The starting design was a 63-residue minibinder directed at bacterial small ribosomal subunit protein uS9. All structures and outcomes described here were computed, and none rests on a binding measurement.

Target sequence: MVEKKQSKRNDYLAATGRRKKSVAQVRFWLKKEAKEIEVNGKKLTSYFPNFEFQEIVKDPLKKVGKEKEFAITIKVKGGGKHGQAEAIRLGVARALVILEKDLKRSLKKAGFLTRDSRRKERKKPGLKGARRAPQWSKR

Starting design: GMEELGEYLEEIAKYLSVEELLEIAAEYLEEHDEDYYVTYDGYTNIISIYPDDDAIYEIPVKQ

The predicted pose of the binder on its target:
Amino acid sequence: MVEKKQSKRNDYLAATGRRKKSVAQVRFWLKKEAKEIEVNGKKLTSYFPNFEFQEIVKDPLKKVGKEKEFAITIKVKGGGKHGQAEAIRLGVARALVILEKDLKRSLKKAGFLTRDSRRKERKKPGLKGARRAPQWSKR
Amino acid sequence: GMEELGEYLEEIAKYLSVEELLEIAAEYLEEHDEDYYVTYDGYTNIISIYPDDDAIYEIPVKQ
């Protein structure tokens, strides 16, 4: 028997995102033919009729140029629709980093990987030559 | 905390699907208001738990 085909029967990447009381489970389905975003079993436009929230969900994908490259399913609970959209955005950004680690810098710079968009820019960079080594970006 | 969640998921992973494990993790995060987040990589079949800091707790999932 040759090498089995692969142990990836669940061909998806998943990440959670959280904003206020909202928790999102985001899944990227890399081999599905349909390239749609579903939220809680509904189309994105049905679950979020407000265009602003639709844009929040898609923002990390557009930033890195991966809109419509794979199917995305989302299960979200808690909070209001705005908080849910933001939780999804964080989960999407985190899943993108799993997909391609090189995207982490770009997504972080755009503010998609922080729960609090107010970075600790004044956290005293006492170690100038190693500005990120001691994790002074910790809040 | 994170290790408590990781140990629990690891123990029940032999009885539950990946989807069920991820649902339990999401419920845990919702109930405990903690900073951890959970990922799943279907290529390696590993569930990982990330704190805000550096540590990662990894749970290989049986297929």

The binder laid its first strand alongside a target strand, with Val38, Tyr40 and the adjoining Gly42 forming backbone hydrogen bonds to target Thr16, Ala14 and Tyr12. Its second helix covered the neighbouring face of the target's sheet, where binder Leu22, Ala26, Leu29 and Glu30 met target Tyr12, Gln25, Thr16 and Val23, respectively. Around this patch, acidic binder residues formed salt bridges with target Arg18, Arg27, Lys75, Lys77 and Arg115. Each trial mutated the best design so far, called the parent, and was compared with it.

## Trial 1: Y40Q

Y40Q was predicted to be very harmful. In the binder's first strand, Tyr40 had rested against target Asn10 and Tyr12 while its backbone paired with target Ala14. With glutamine, the binder could not be placed reliably. Glutamine can make the same backbone bonds, so the missing aromatic ring was the likely cause.

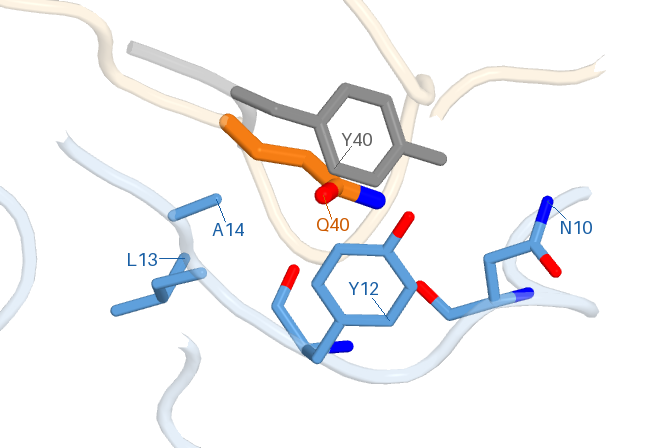
Y40Q laid onto the parent's pose, with the old side chain gray, the new one orange, and target Asn10, Tyr12, Leu13 and Ala14 blue. Only one of the repeated predictions is pictured each time, with dashes for its possible hydrogen bonds; some don't hold up in repeat predictions, and the text doesn't count them.

## Trial 2: D41N

The calculation favored D41N, and it was carried forward. Both aspartate and asparagine at this first-strand position touched target Leu13 and Ile98, but a neutral amide probably costs less to bury beside such nonpolar groups than a carboxylate. Binder Tyr43 also gained contacts with target Asp11, Leu13 and Leu30.

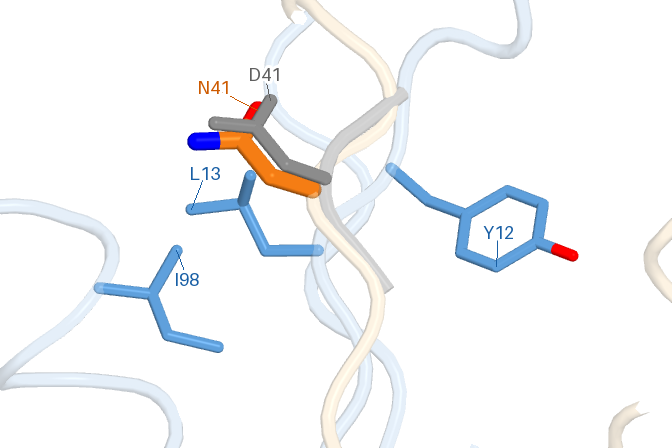
D41N beside target Tyr12, Leu13 and Ile98.

## Trial 3: Y37Q

Y37Q was expected to reduce affinity and was dropped. Binder Tyr37, in the first strand, had lain against target Arg94. Glutamine kept that contact and added a hydrogen bond, while binder His32 lost its backbone bond to target Arg18. An aromatic ring offers arginine a broad surface, which the new hydrogen bond apparently did not replace.

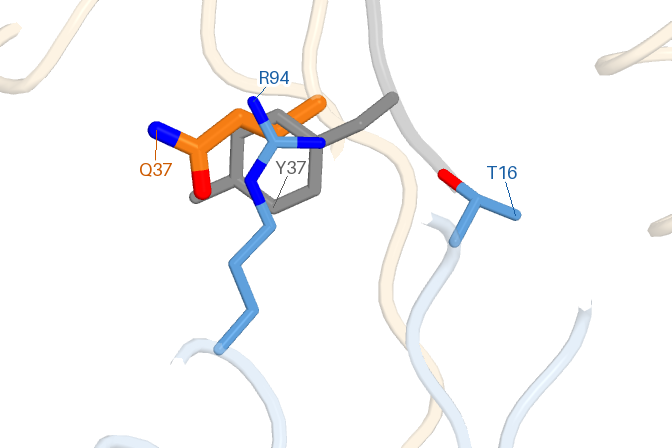
Y37Q with target Thr16 and Arg94.

## Trial 4: P51E

With P51E the modelled interaction got stronger, giving a new parent. Neither residue at this second-strand position touched the target consistently. The binder shifted, rearranging the contacts of its Glu30, Asp33 and Glu34 around target Arg18 and parting its Leu29 from target Thr16. No direct contact explained the gain, though glutamate may suit both a strand and a basic target better than proline.

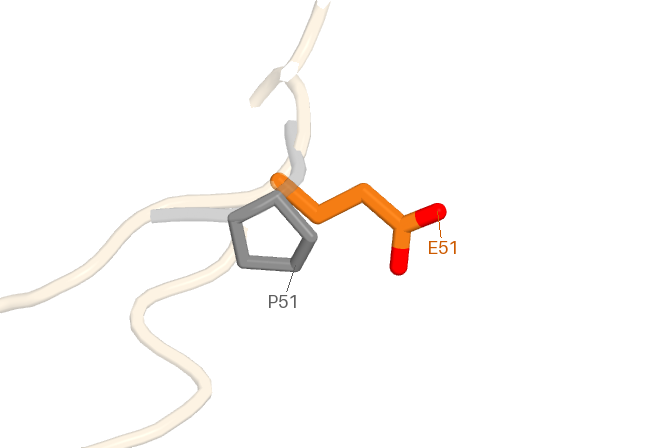
P51E, with no target residue near enough to be drawn.

## Trial 5: Y40F

Y40F was predicted to be harmless but no improvement, so the parent kept tyrosine. Phenylalanine preserved the contact with target Tyr12 and the backbone bond to target Ala14, and it touched target Asn10 in a shifted pose. Set beside Y40Q, this suggested that the ring mattered and its hydroxyl was dispensable.

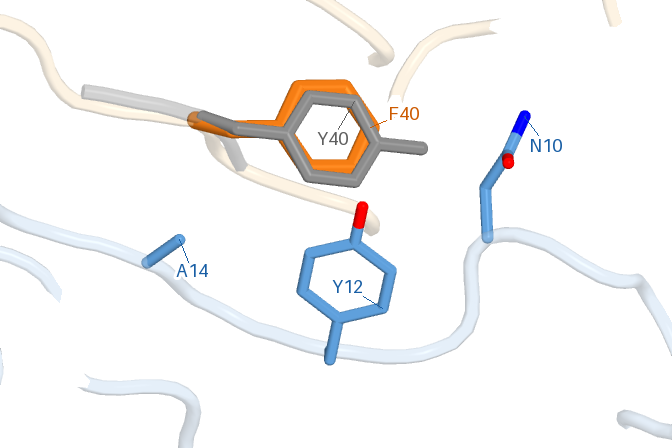
Y40F next to target Asn10, Tyr12 and Ala14.

## Trial 6: E19D+Y36F

E19D+Y36F was expected to enhance affinity, and both mutations were kept. In the second helix, binder Asp19 retained the hydrogen bond to target Tyr12 and made a salt bridge to target Arg27 that the parent lacked. Binder loop residue Tyr36 had only grazed target Arg18, and phenylalanine there had no lasting partner. The salt bridge was a plausible contributor, but neither mutation was tested alone.

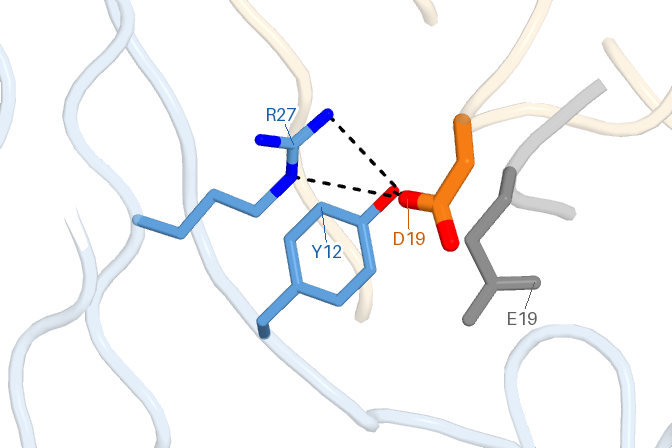
E19D with target Tyr12 and Arg27.

## Trial 7: E34R+Y40E

The calculation strongly disfavored E34R+Y40E. In the parent, loop residue Glu34 had brushed target Arg18, and binder Tyr40 had leaned on target Tyr12. The variant had no dependable placement. Losing the ring fitted the Y40Q result, although bringing a positive charge near target Arg18 may also have hurt.

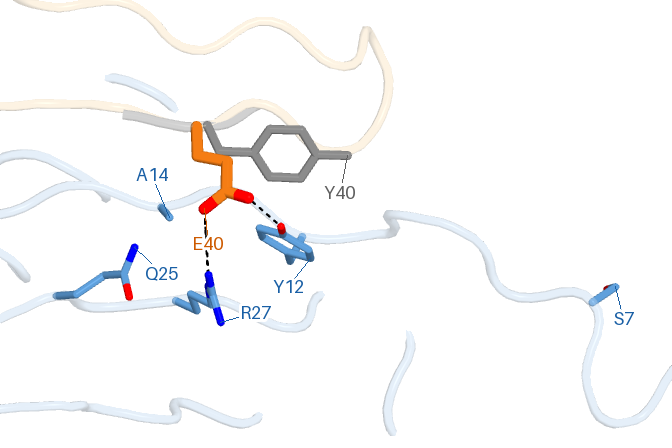
Y40E with target Ser7, Tyr12, Ala14, Gln25 and Arg27.

## Trial 8: D35Q+Q63H

The modelled interaction got weaker with D35Q+Q63H, and the parent stayed. Binder loop residues Asp35 and Gln63 had made marginal contact with target Lys123 and Ser7, respectively, and neither replacement found a regular partner. As the pose changed, binder Leu29 left target Thr16 and binder Glu30 left target Lys77. Removing negative charge near a basic region may have mattered, but the two effects could not be separated.

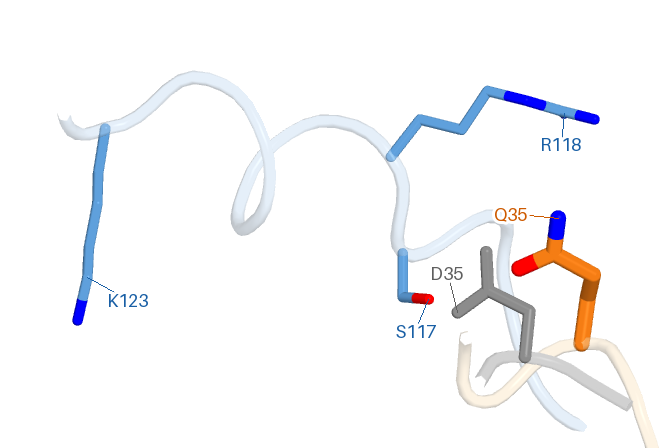
D35Q near target Ser117, Arg118 and Lys123.

## Trial 9: E27D+D52W

E27D+D52W was predicted to be harmful and was not kept. Binder Asp27, in the second helix, formed a salt bridge with target Lys77 that glutamate had not made. Binder loop position 52 held no persistent contact before or after. The shifted pose added contacts elsewhere too, so the contacts did not explain the loss.

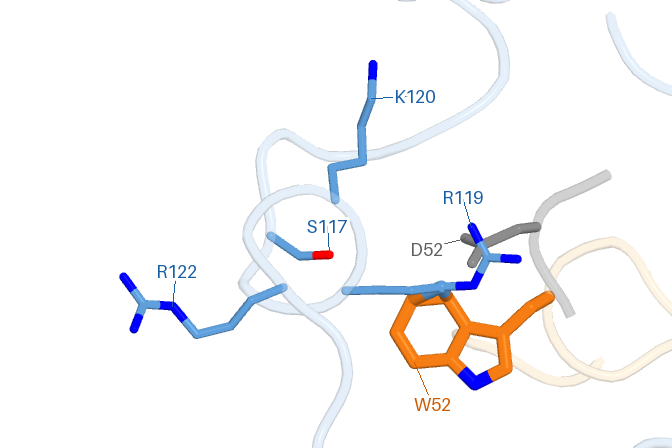
D52W near target Ser117, Arg119, Lys120 and Arg122.

## Trial 10: L29Q+Y40D

L29Q+Y40D was expected to reduce affinity greatly. Binder Leu29, in the second helix, had covered target Thr16 and Val23, whereas glutamine only hydrogen-bonded to target Arg18. Binder Asp40 kept the strand pairing and added a hydrogen bond to target Tyr12, but binder Leu22, Glu23 and Glu30 all lost contacts. Polar groups seemed poor substitutes for nonpolar surface here, though either mutation could have dominated.

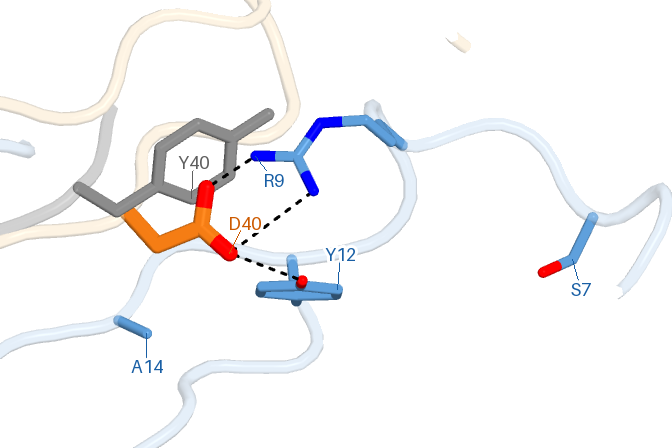
Y40D among target Ser7, Arg9, Tyr12 and Ala14.

## Trial 11: V38A

V38A made the modelled interaction much weaker. Like valine, alanine in the first strand formed backbone hydrogen bonds with target Thr16. The losses appeared in the binder's second helix, where Leu22, Glu23 and Leu29 gave up contacts with target Tyr12, Gln25 and Thr16. Valine favors strand geometry and may also have braced the helix in position.

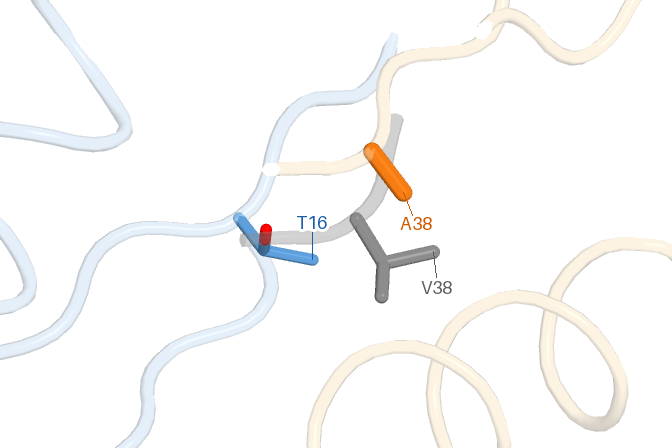
V38A opposite target Thr16.

## Trial 12: Y40S+Y57E

Y40S+Y57E was heavily disfavored by the calculation. Binder Ser40 maintained the backbone bond to target Ala14 but no longer reached target Tyr12. Position 57, in the binder's third strand, made no sustained contact with either side chain. Earlier trials pointed to the lost ring at position 40, although Y57E could have disturbed the binder's own fold.

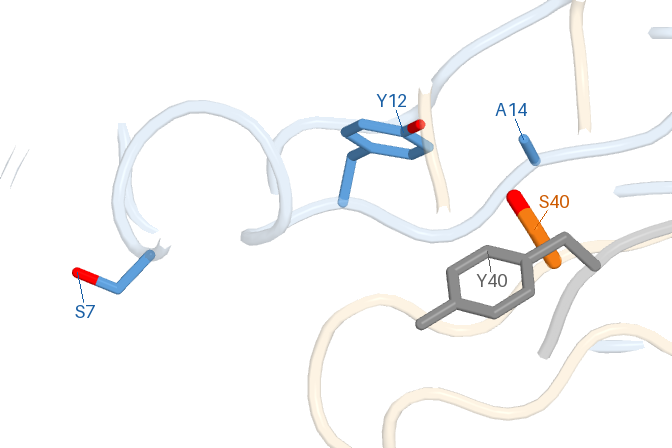
Y40S with target Ser7, Tyr12 and Ala14.

## Trial 13: L22A+P60S

L22A+P60S was predicted to be severely harmful. Shortening binder Leu22 removed its contact with target Tyr12, and Glu23, Leu29 and Glu30 along the same helix also lost contacts. Binder position 60, in the third strand, did not engage the target in either form. Leucine probably helped seat the helix, but a contribution from P60S could not be excluded.

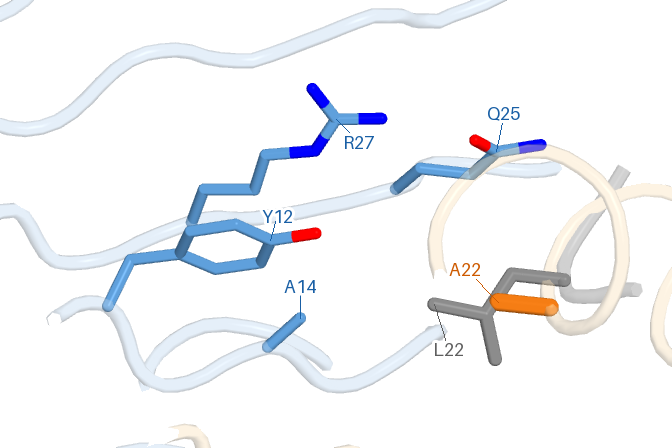
L22A facing target Tyr12, Ala14, Gln25 and Arg27.

## Trial 14: Y37N

The calculation disfavored Y37N, leaving the parent unchanged. Asparagine still touched target Arg94 and added a hydrogen bond to the backbone of target Thr16. As with Y37Q, binder His32 lost its bond to target Arg18. Both amides had thus gained a hydrogen bond yet fared worse, which suggested a preference for the larger aromatic side chain.

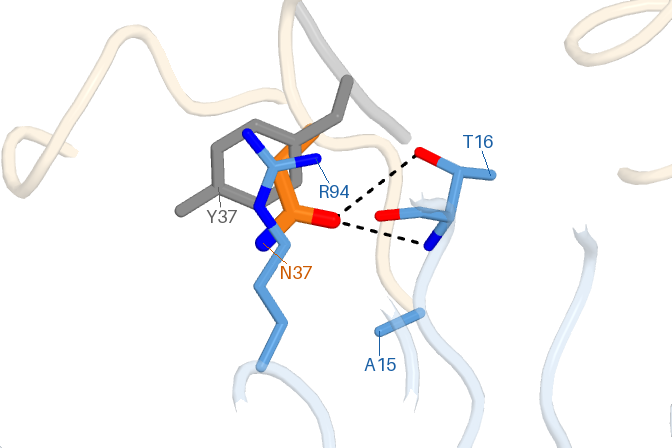
Y37N beside target Ala15, Thr16 and Arg94.

## Trial 15: A26F

A26F was predicted to be helpful and entered the parent. Alanine in the second helix had touched only target Gln25. Phenylalanine spread across two target strands, reaching Val23, Ala24 and Gln25 on one and Lys75, Val76 and Lys77 on the other. Covering this surface apparently outweighed the contacts that binder Glu23 and Glu30 lost with target Gln25 and Val23.

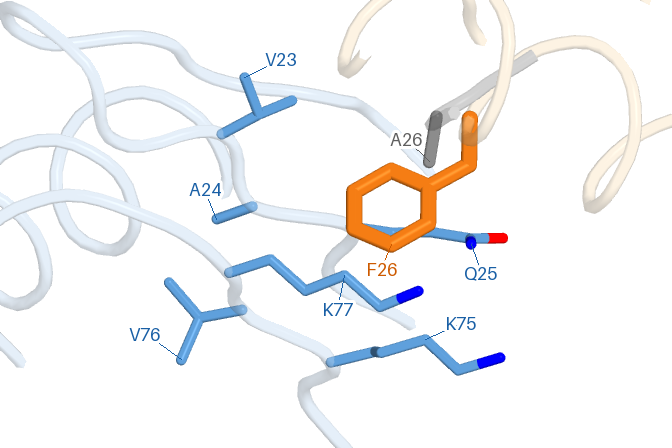
A26F with target Val23, Ala24, Gln25, Lys75, Val76 and Lys77.

## Trial 16: F26I

With F26I the modelled interaction got far weaker, so phenylalanine stayed. Isoleucine touched target Thr16 and Gln25 but gave up the rest of the ring's footprint, including target Lys75 to Lys77. Being hydrophobic was evidently not enough. A side chain branched close to the backbone probably lacked the reach and flat shape that suited this site.

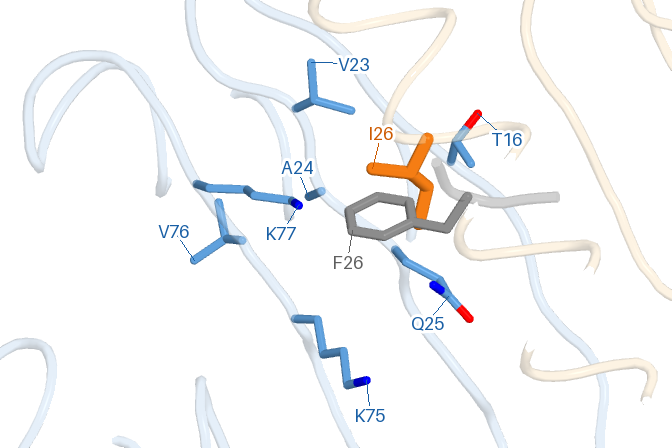
F26I with target Thr16, Val23 to Gln25, and Lys75 to Lys77.

## Trial 17: E27N+E30V

E27N+E30V was expected to enhance affinity, and both second-helix mutations were kept. Binder position 27 had no consistent target contact with either residue. Binder Val30 gave up glutamate's salt bridge to target Lys77, but still touched that lysine and also met target Val23. Extending the nonpolar patch beside binder Phe26 may have been worth more than the charge pair, although E30V was not tested alone.

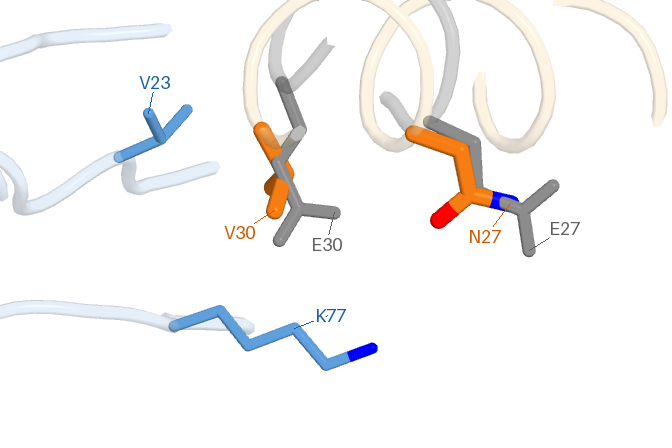
E27N+E30V with target Val23 and Lys77.

## The final design

The best design came from trial 17 and carried E19D+A26F+E27N+E30V+Y36F+D41N+P51E. The calculation favored it by a large margin over the start, and its interface was predicted with confidence.

Final design: GMEELGEYLEEIAKYLSVDELLEIAFNYLVEHDEDFYVTYNGYTNIISIYEDDDAIYEIPVKQ

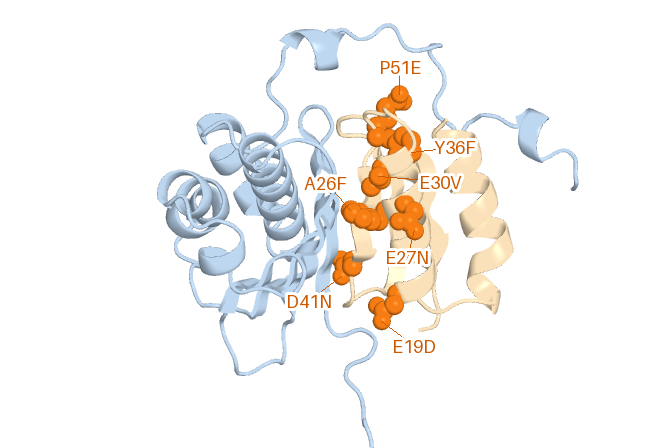
The whole final complex, with the target pale blue, the binder pale orange, and side chains that differ from the start as orange spheres.

The predictions favored a binder that paired a strand with target Tyr12 to Thr16 and covered the adjacent sheet with a helix. On the binder's strand, they preferred tyrosine at position 37 against target Arg94, valine at 38, tyrosine or phenylalanine at 40 against target Tyr12, and neutral asparagine at 41 beside target Ile98. On its helix, they preferred a broad phenylalanine ring at 26. Nonpolar Leu22, Leu29 and Val30 flanked that ring, though the evidence for each came from paired mutations.

Acidic residues suited the rim. In the final model, binder Asp19 and Glu23 paired with target Arg27 and Lys75, binder Asp35 and Glu51 with target Arg122, and binder Asp53 with target Lys104 and Lys108. The predictions argued against shrinking the central nonpolar side chains, replacing binder Phe26 with isoleucine, or trading the rings at binder positions 37 and 40 for smaller polar groups, even when the exchange offered a new hydrogen bond.